The target was a CRAL-TRIO domain-containing protein from Obtectomera.

Target sequence: MSTEAECDGCGDGDEGRNVSELLLPQYALATGGLARDHRPLITFPDNNNFHIITPSEYRRLLLYLTSVPSLLEADMGFHIIIDRRKDRWNSVKTVLLRISEFFPGIIHAVYVLRPASFLQKALSEVSSKLFKEEFRFRVLVCSSVEELYEHFDRSQLTADLGGDLQYSHAEWIQQRIALEKFSTLMKEISSKLDEFMHEIVDCDMGNDPTQTKDLLDCQENRRV

Starting nanobody sequence: EVQLVESGGGLVQPGGSLRLSCAASGSSISDYINAWYRQAPGKGRELVAGITRRGSTAYADSVKGRFTISRDNAKNTLYLQMNSLRPEDTAVYYCAFNPLVLSPDEGPAYWGQGTLVTVSS

The predicted pose of the binder on its target:
Amino acid sequence: MSTEAECDGCGDGDEGRNVSELLLPQYALATGGLARDHRPLITFPDNNNFHIITPSEYRRLLLYLTSVPSLLEADMGFHIIIDRRKDRWNSVKTVLLRISEFFPGIIHAVYVLRPASFLQKALSEVSSKLFKEEFRFRVLVCSSVEELYEHFDRSQLTADLGGDLQYSHAEWIQQRIALEKFSTLMKEISSKLDEFMHEIVDCDMGNDPTQTKDLLDCQENRRV
Amino acid sequence: EVQLVESGGGLVQPGGSLRLSCAASGSSISDYINAWYRQAPGKGRELVAGITRRGSTAYADSVKGRFTISRDNAKNTLYLQMNSLRPEDTAVYYCAFNPLVLSPDEGPAYWGQGTLVTVSS
Repeated sequence: MSTEAECDGCGDGDEGRNVSELLLPQYALATGGLARDHRPLITFPDNNNFHIITPSEYRRLLLYLTSVPSLLEADMGFHIIIDRRKDRWNSVKTVLLRISEFFPGIIHAVYVLRPASFLQKALSEVSSKLFKEEFRFRVLVCSSVEELYEHFDRSQLTADLGGDLQYSHAEWIQQRIALEKFSTLMKEISSKLDEFMHEIVDCDMGNDPTQTKDLLDCQENRRV
Repeated sequence: EVQLVESGGGLVQPGGSLRLSCAASGSSISDYINAWYRQAPGKGRELVAGITRRGSTAYADSVKGRFTISRDNAKNTLYLQMNSLRPEDTAVYYCAFNPLVLSPDEGPAYWGQGTLVTVSS
């Protein structure tokens, strides 16, 4: 993956990895699956490298992934699946704090596939209440992937979550590269069309029939 | 670095009141969940009260209705008002700033040095 990822509005990208470098390790994914309520889904696959991500890198990655759905879809809010079945609770806490800190207004619900060694019954009532009050989105701790199926059809989940959604990260990245190149090209074309429209207006604009004829002539000269 | 300094502990008779303070420096207390823990002699530390960044509070059952956690962001200070004190409240009280503690083998990010509260006749 070698696309130039542009961090529009970020200033310089000198701190840490760019978006392209952050997408490759699959720290978080936008697989295209939807919840039963039609909200888009972002997943955090189970991997043991999460501690490598700096806060600024994490923000950069999530800003990009939350821009993948259309504006209408993103406005409905996101479902998040955090898979940490092979990790410790500290890894879950880190992800929860990051999404709470950076994107609290766009999260609808978070589903945590808990570490196998997690001793949930050891949590005090104080800690549980503070957790619930700190995060203004629902957090559901799941003991197994089957607990996800009330909220997600299996056709919308990848195989690692017990579903049958076909997802190739390499293909997804190639599609993103092509879409970014196309978007850049369309901006260039739109700008050139705007310049053309301004030239037509400058040539002839008015209520006079003579001025109207000149506008038509001006347009005809540019068609070839 | 964040530094926390507790004060206001002392000797008090059963039924009495104390107000603990925790002065913070190095960061704003509004950027953290704030909490009071206590540790009785020979026991582990117990979370007794907490307050979220937005001001929601939670209390251990043993202190509900008697203790009130609060903070003053302008003074960067956390408080614990302790009323109707009992001998079993005797402990060293610590303020703490932390991410959420969700398992027994995790601690808060920052601790104070503690202030002793003794409740006896």

Every structure, gain, loss and tie described here was computed rather than measured.

## P99L, V101P and L102P

The first mutant combined P99L, V101P and L102P in the binder's CDR3 loop (numbered sequentially along the chain), and the predicted consequence was a gain in binding. Val101 had only grazed the target, whereas Pro101 settled against its Ser127, Leu130, Phe131 and Phe135. Position 102 traded packing against target Trp89, Leu123 and Phe131 for a backbone hydrogen bond to Ser127, while Leu99 made only glancing contact.

The prolines may have stiffened the loop in a shape suited to this hydrophobic patch, though no substitution could be credited alone. All three were carried forward as the running best.

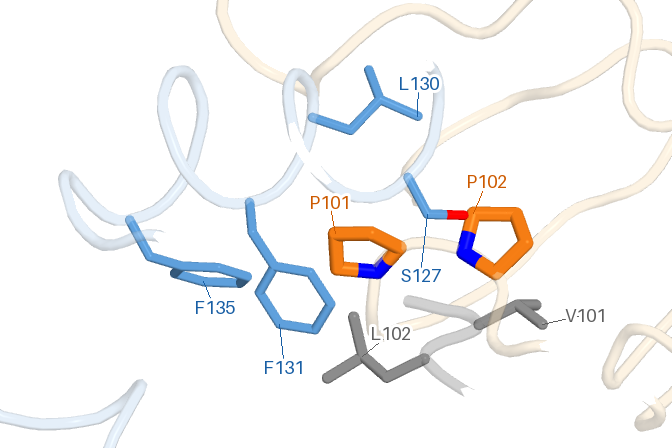
L102P and V101P by target Ser127, Leu130, Phe131 and Phe135, with old side chains overlaid in gray, new ones in orange and target residues in blue. Each close-up shows one of several predicted models, with close polar atoms joined by dashes; the text counts only contacts that most of the models share.

## T57S, L99I and P101I

The binder with T57S, L99I and P101I was a weaker predicted hit than the running best. Ile99 leaned on target Leu97, but Ile101 did not reach target Phe135. Backbone hydrogen bonds also vanished, from CDR2 position 57 to target Lys129 and from Pro102 to target Ser127. Simply keeping CDR3 hydrophobic apparently did not suffice, although T57S may have shared the blame.

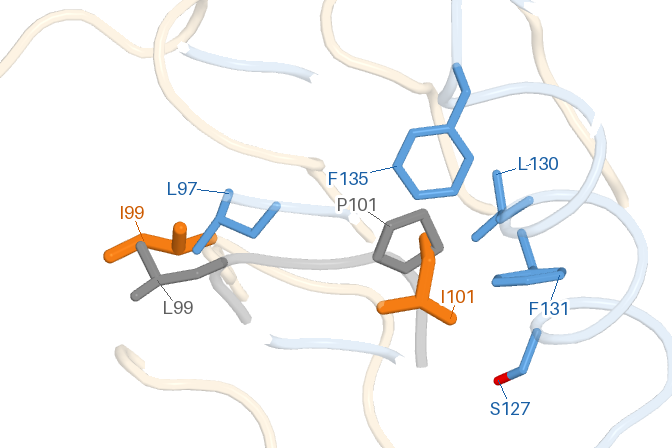
P101I and L99I with target Leu97, Ser127, Leu130, Phe131 and Phe135.

## P108D

The binder was altered by P108D, and its modelled grip tightened. Pro108, late in CDR3, had made no lasting contact, while the negatively charged aspartate formed a salt bridge with target Lys93. The binder's Glu106 gave up its own bridge to that lysine, and its Asp105 gained a backbone hydrogen bond there. This rearranged polar network plausibly explained the gain, and Asp108 joined the running best.

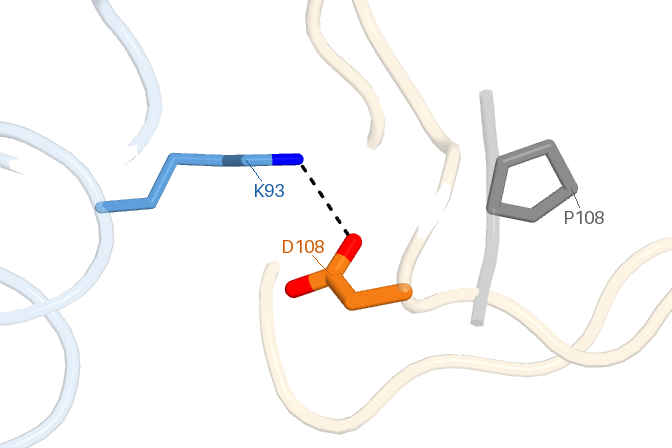
P108D beside target Lys93, with the old binder laid onto the new pose.

## D105H

With D105H engineered in, the target was predicted to find the binder a looser partner. Histidine lay against the aromatic rings of target Trp89 and Phe118, but the backbone hydrogen bond from position 105 to target Lys93 was gone. The new packing seemingly did not repay the loss of that bond or of the negative charge, so Asp105 stayed.

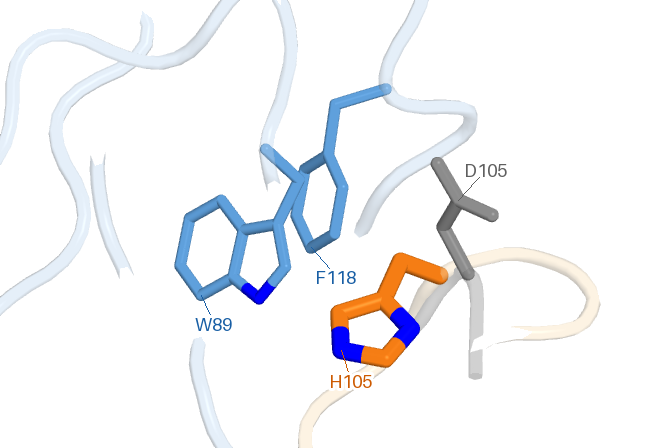
D105H beside target Trp89 and Phe118, with the old binder laid onto the new pose.

## G50F

For G50F, the computed consequence was a large loss in complex formation. Gly50 in CDR2 had sat just within reach of target Val126 and Leu130. The mutant could not be placed reliably on the target, leaving no new contacts to interpret. A reasonable guess is that there was no room for a ring where glycine had been.

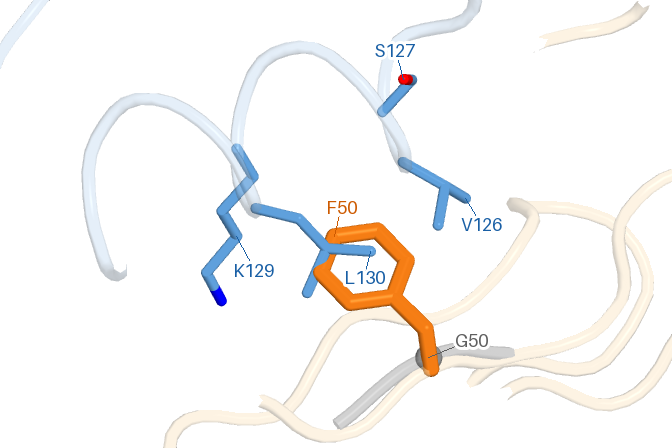
G50F laid onto the earlier design's pose, near target Val126, Ser127, Lys129 and Leu130.

## P101G

The P101G mutant came out as a far weaker predicted hit than the running best. Proline had nestled against target Leu130, Phe131 and Phe135, and glycine held none of them. The neighbours suffered too: Pro102 lost its hydrogen bond to target Ser127, and Ser103 left target Trp89. Removing the ring probably cost both hydrophobic contact and loop rigidity.

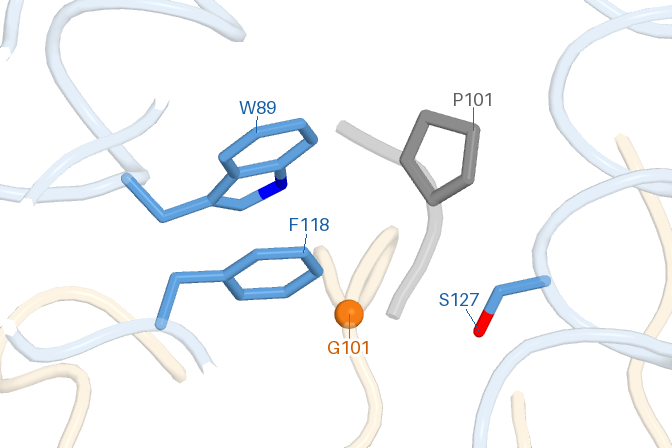
P101G with target Trp89, Phe118 and Ser127, the old binder laid onto the new pose.

## R54K, P101Y and P102H

Together, R54K, P101Y and P102H greatly loosened the predicted grip, and no trustworthy arrangement of the complex emerged. The binder's Arg54 had been near the similarly charged target Arg136, a repulsion that lysine would not be expected to remove. Replacing both prolines with larger aromatics may have disrupted the fit around target Leu130, but the three effects could not be separated.

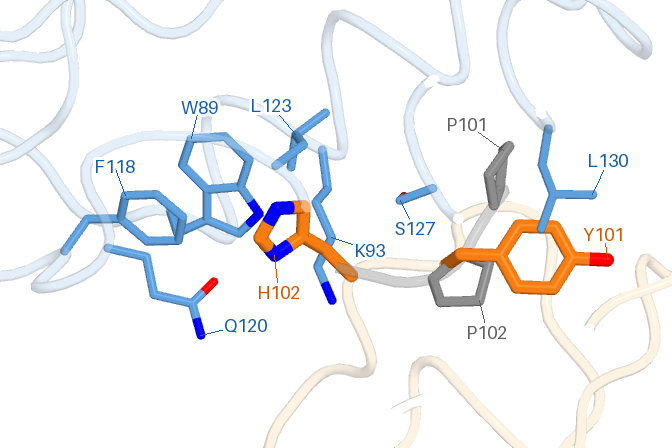
P102H and P101Y laid onto the earlier design's pose, among target residues including Trp89, Lys93, Ser127 and Leu130.

## P101H

Introducing P101H alone made the binder a much looser partner in the prediction. Histidine rested on target Ser127 instead of Leu130, Phe131 and Phe135. Farther along the loop, Pro104 lost target Phe118 and Gln120, and Asp105 lost its bond to target Lys93. A more polar ring that does not constrain the backbone seemed a poor stand-in for proline.

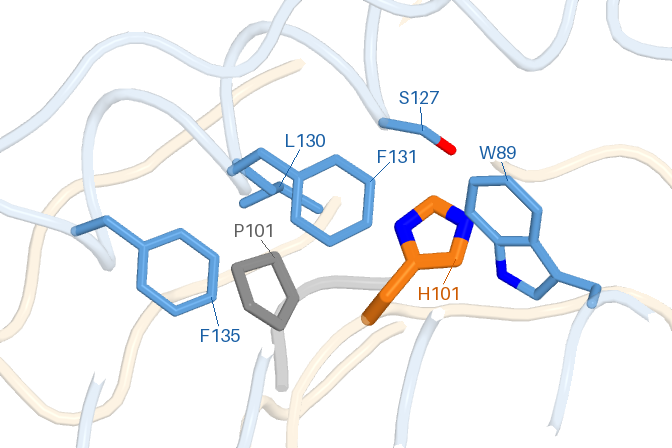
P101H with target Trp89, Ser127, Leu130, Phe131 and Phe135.

## I33V

The CDR1 substitution I33V brought a predicted gain in binding. Valine, shorter by one carbon, kept isoleucine's contact with target Glu134 but no longer reached Phe135. Meanwhile the binder's Pro101 gained packing against target Glu134 and a backbone hydrogen bond to Lys93, and framework Leu47 met target Ser127.

Some other CDR3 contacts were lost, but the smaller side chain may have let the surfaces settle together better. Val33 was carried forward.

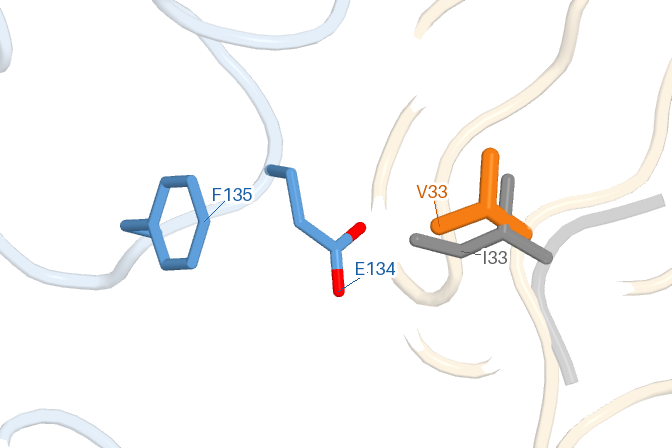
I33V beside target Glu134 and Phe135.

## T52H

With T52H, the binder was modelled as a far weaker hit than the running best. Thr52 in CDR2 had fitted among target Leu130, Glu133 and Glu134. Histidine gained a hydrogen bond to Glu134 but lost Leu130. The binder's Val33 and Arg53 also stopped packing against that glutamate, and Arg53 lost its backbone bond to it. The larger ring appeared to win its bond at its neighbours' expense.

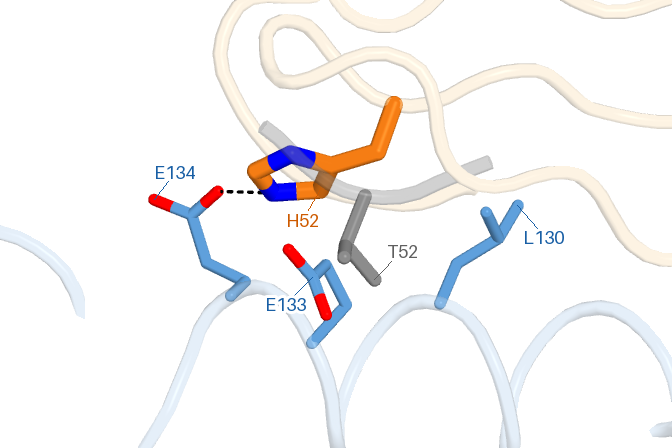
T52H among target Leu130, Glu133 and Glu134.

## L100V, P102F and S103G

The binder was altered by L100V, P102F and S103G, and its computed grip loosened sharply. Val100 kept target Lys93 and Leu97 and added Phe135, while Phe102 kept the backbone bond to target Ser127 but lost Leu130. Ser103 had lain against target Trp89 and Phe131 and hydrogen-bonded to Lys93, whereas glycine merely brushed the surface. Losing serine's contacts and proline's stiffness could both have mattered.

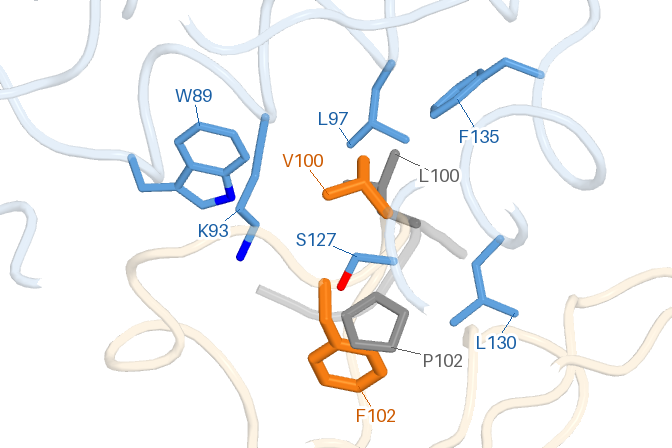
L100V and P102F with target Trp89, Lys93, Leu97, Ser127, Leu130 and Phe135.

## L99M

Building in L99M left the binder an essentially unchanged partner, as far as the prediction could tell. Leucine had only skimmed target Glu134, and methionine just skimmed Glu134 and Leu97. Exchanging similar hydrophobic side chains at the fringe of the interface probably changed little, and the running best kept Leu99.

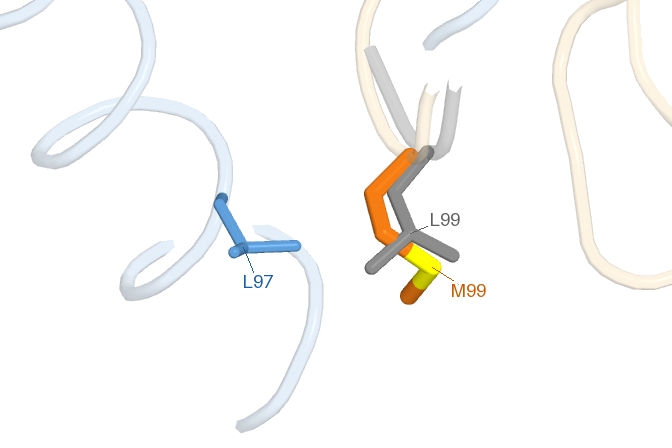
L99M near target Leu97.

## V33I, L99E and P102L

The combination of V33I, L99E and P102L led to a loss in predicted binding. Ile33 regained target Phe135, and Glu99 brought a charged side chain against the nonpolar target Leu97. Leu102 shifted from target Ser127 and Leu130 to Trp89, Lys93 and Phe131, while CDR2 lost contacts with target Lys129 and Leu130. Undoing the helpful I33V likely contributed, though its share was unclear.

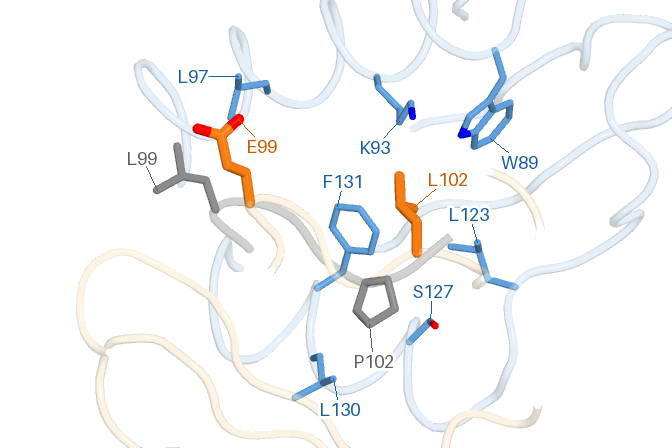
P102L and L99E with target residues including Trp89, Lys93, Leu97 and Phe131.

## P104E

The binder carrying P104E was a weaker computed hit than the running best. Proline had rested against target Trp89 and Lys121, while glutamate instead hydrogen-bonded to target Ser124. The binder's Pro101 and Ser103 both lost their bonds to target Lys93, suggesting that the new polar contact came with a less favourable placement of the loop.

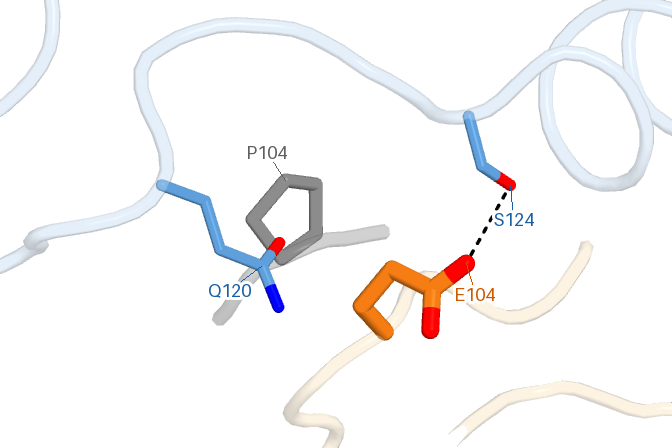
P104E near target Gln120 and Ser124, with the old binder laid onto the new pose.

## P101F

The substitution P101F greatly loosened the binder's predicted grip. Phenylalanine kept the backbone bond to target Lys93 and the packing against Phe131 and Phe135, and added Trp89, but it let go of Leu130 and Glu134. The binder's Val33, Pro104 and Asp105 also lost contacts, although Asp108 recovered a salt bridge to target Lys93 that had lapsed in the running best. Proline's compact shape seemed to matter beyond hydrophobicity alone.

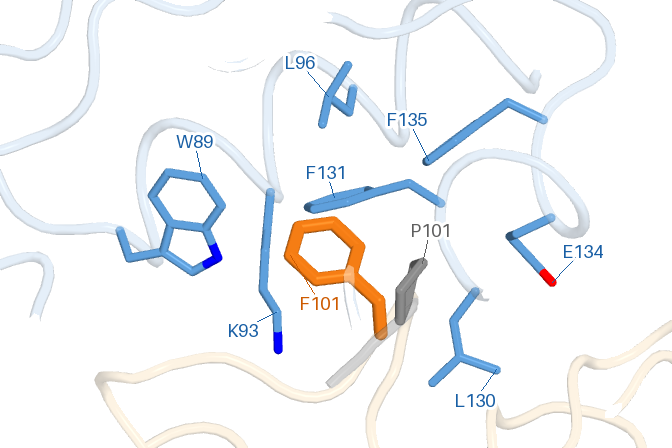
P101F among target residues including Trp89, Lys93, Leu130, Phe131, Glu134 and Phe135.

## V33I, S56K and P101F

Once V33I, S56K and P101F were engineered in, the target was predicted to find the binder a far looser partner. No dependable binding geometry was found. Ser56 in CDR2 had touched target Glu133, so lysine might have offered a complementary charge. However, the accompanying substitutions replaced Val33 and Pro101, each favoured in a single-residue comparison, and the effect of S56K itself remained unknown.

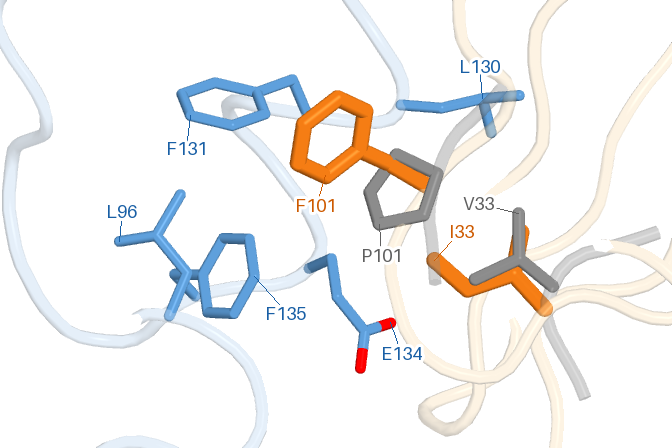
P101F and V33I with target Leu96, Leu130, Phe131, Glu134 and Phe135.

## What this target wants from a binder

The best design overall carried I33V, P99L, V101P, L102P and P108D. It was predicted to bind far better than the starting nanobody, with moderate confidence in the modelled interface.

Final sequence: EVQLVESGGGLVQPGGSLRLSCAASGSSISDYVNAWYRQAPGKGRELVAGITRRGSTAYADSVKGRFTISRDNAKNTLYLQMNSLRPEDTAVYYCAFNLLPPSPDEGDAYWGQGTLVTVSS

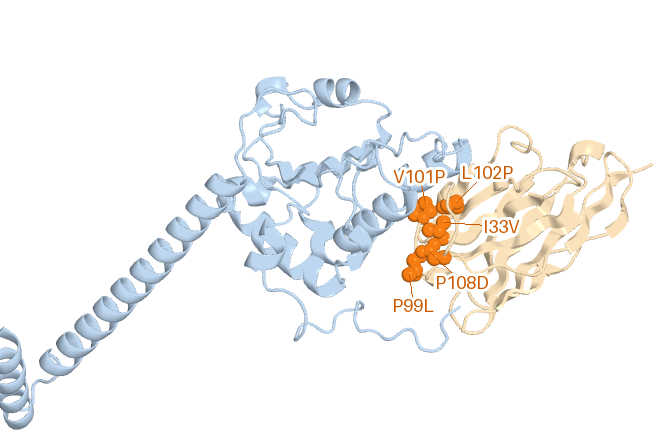
The final complex, with the target in pale blue, the binder in pale orange and side chains that differ from the start as orange spheres.

The predictions favoured a compact, proline-rich CDR3. The clearest preference was for Pro101 against target Leu130, Phe131, Glu134 and Phe135, where glycine, histidine and phenylalanine each fared far worse. Around it, Leu100 covered target Leu97, Pro102 bonded to target Ser127, and Ser103, Pro104 and Asp105 gathered at target Trp89. Single substitutions supported keeping Pro104 and Asp105. Aspartate was also preferred to proline at binder position 108, although its salt bridge did not persist in the final model.

Outside CDR3, the binder's Val33, Thr52 and positively charged Arg53 surrounded target Glu134, while Leu47, Thr57 and Ala58 lined the target helix from Val126 to Leu130. Here the predictions favoured small side chains: valine at 33, glycine at 50 and threonine at 52. They argued against bulky rings at binder positions 50, 52 and 101, and against winning a new contact by disturbing the backbone hydrogen bonds and packing around it.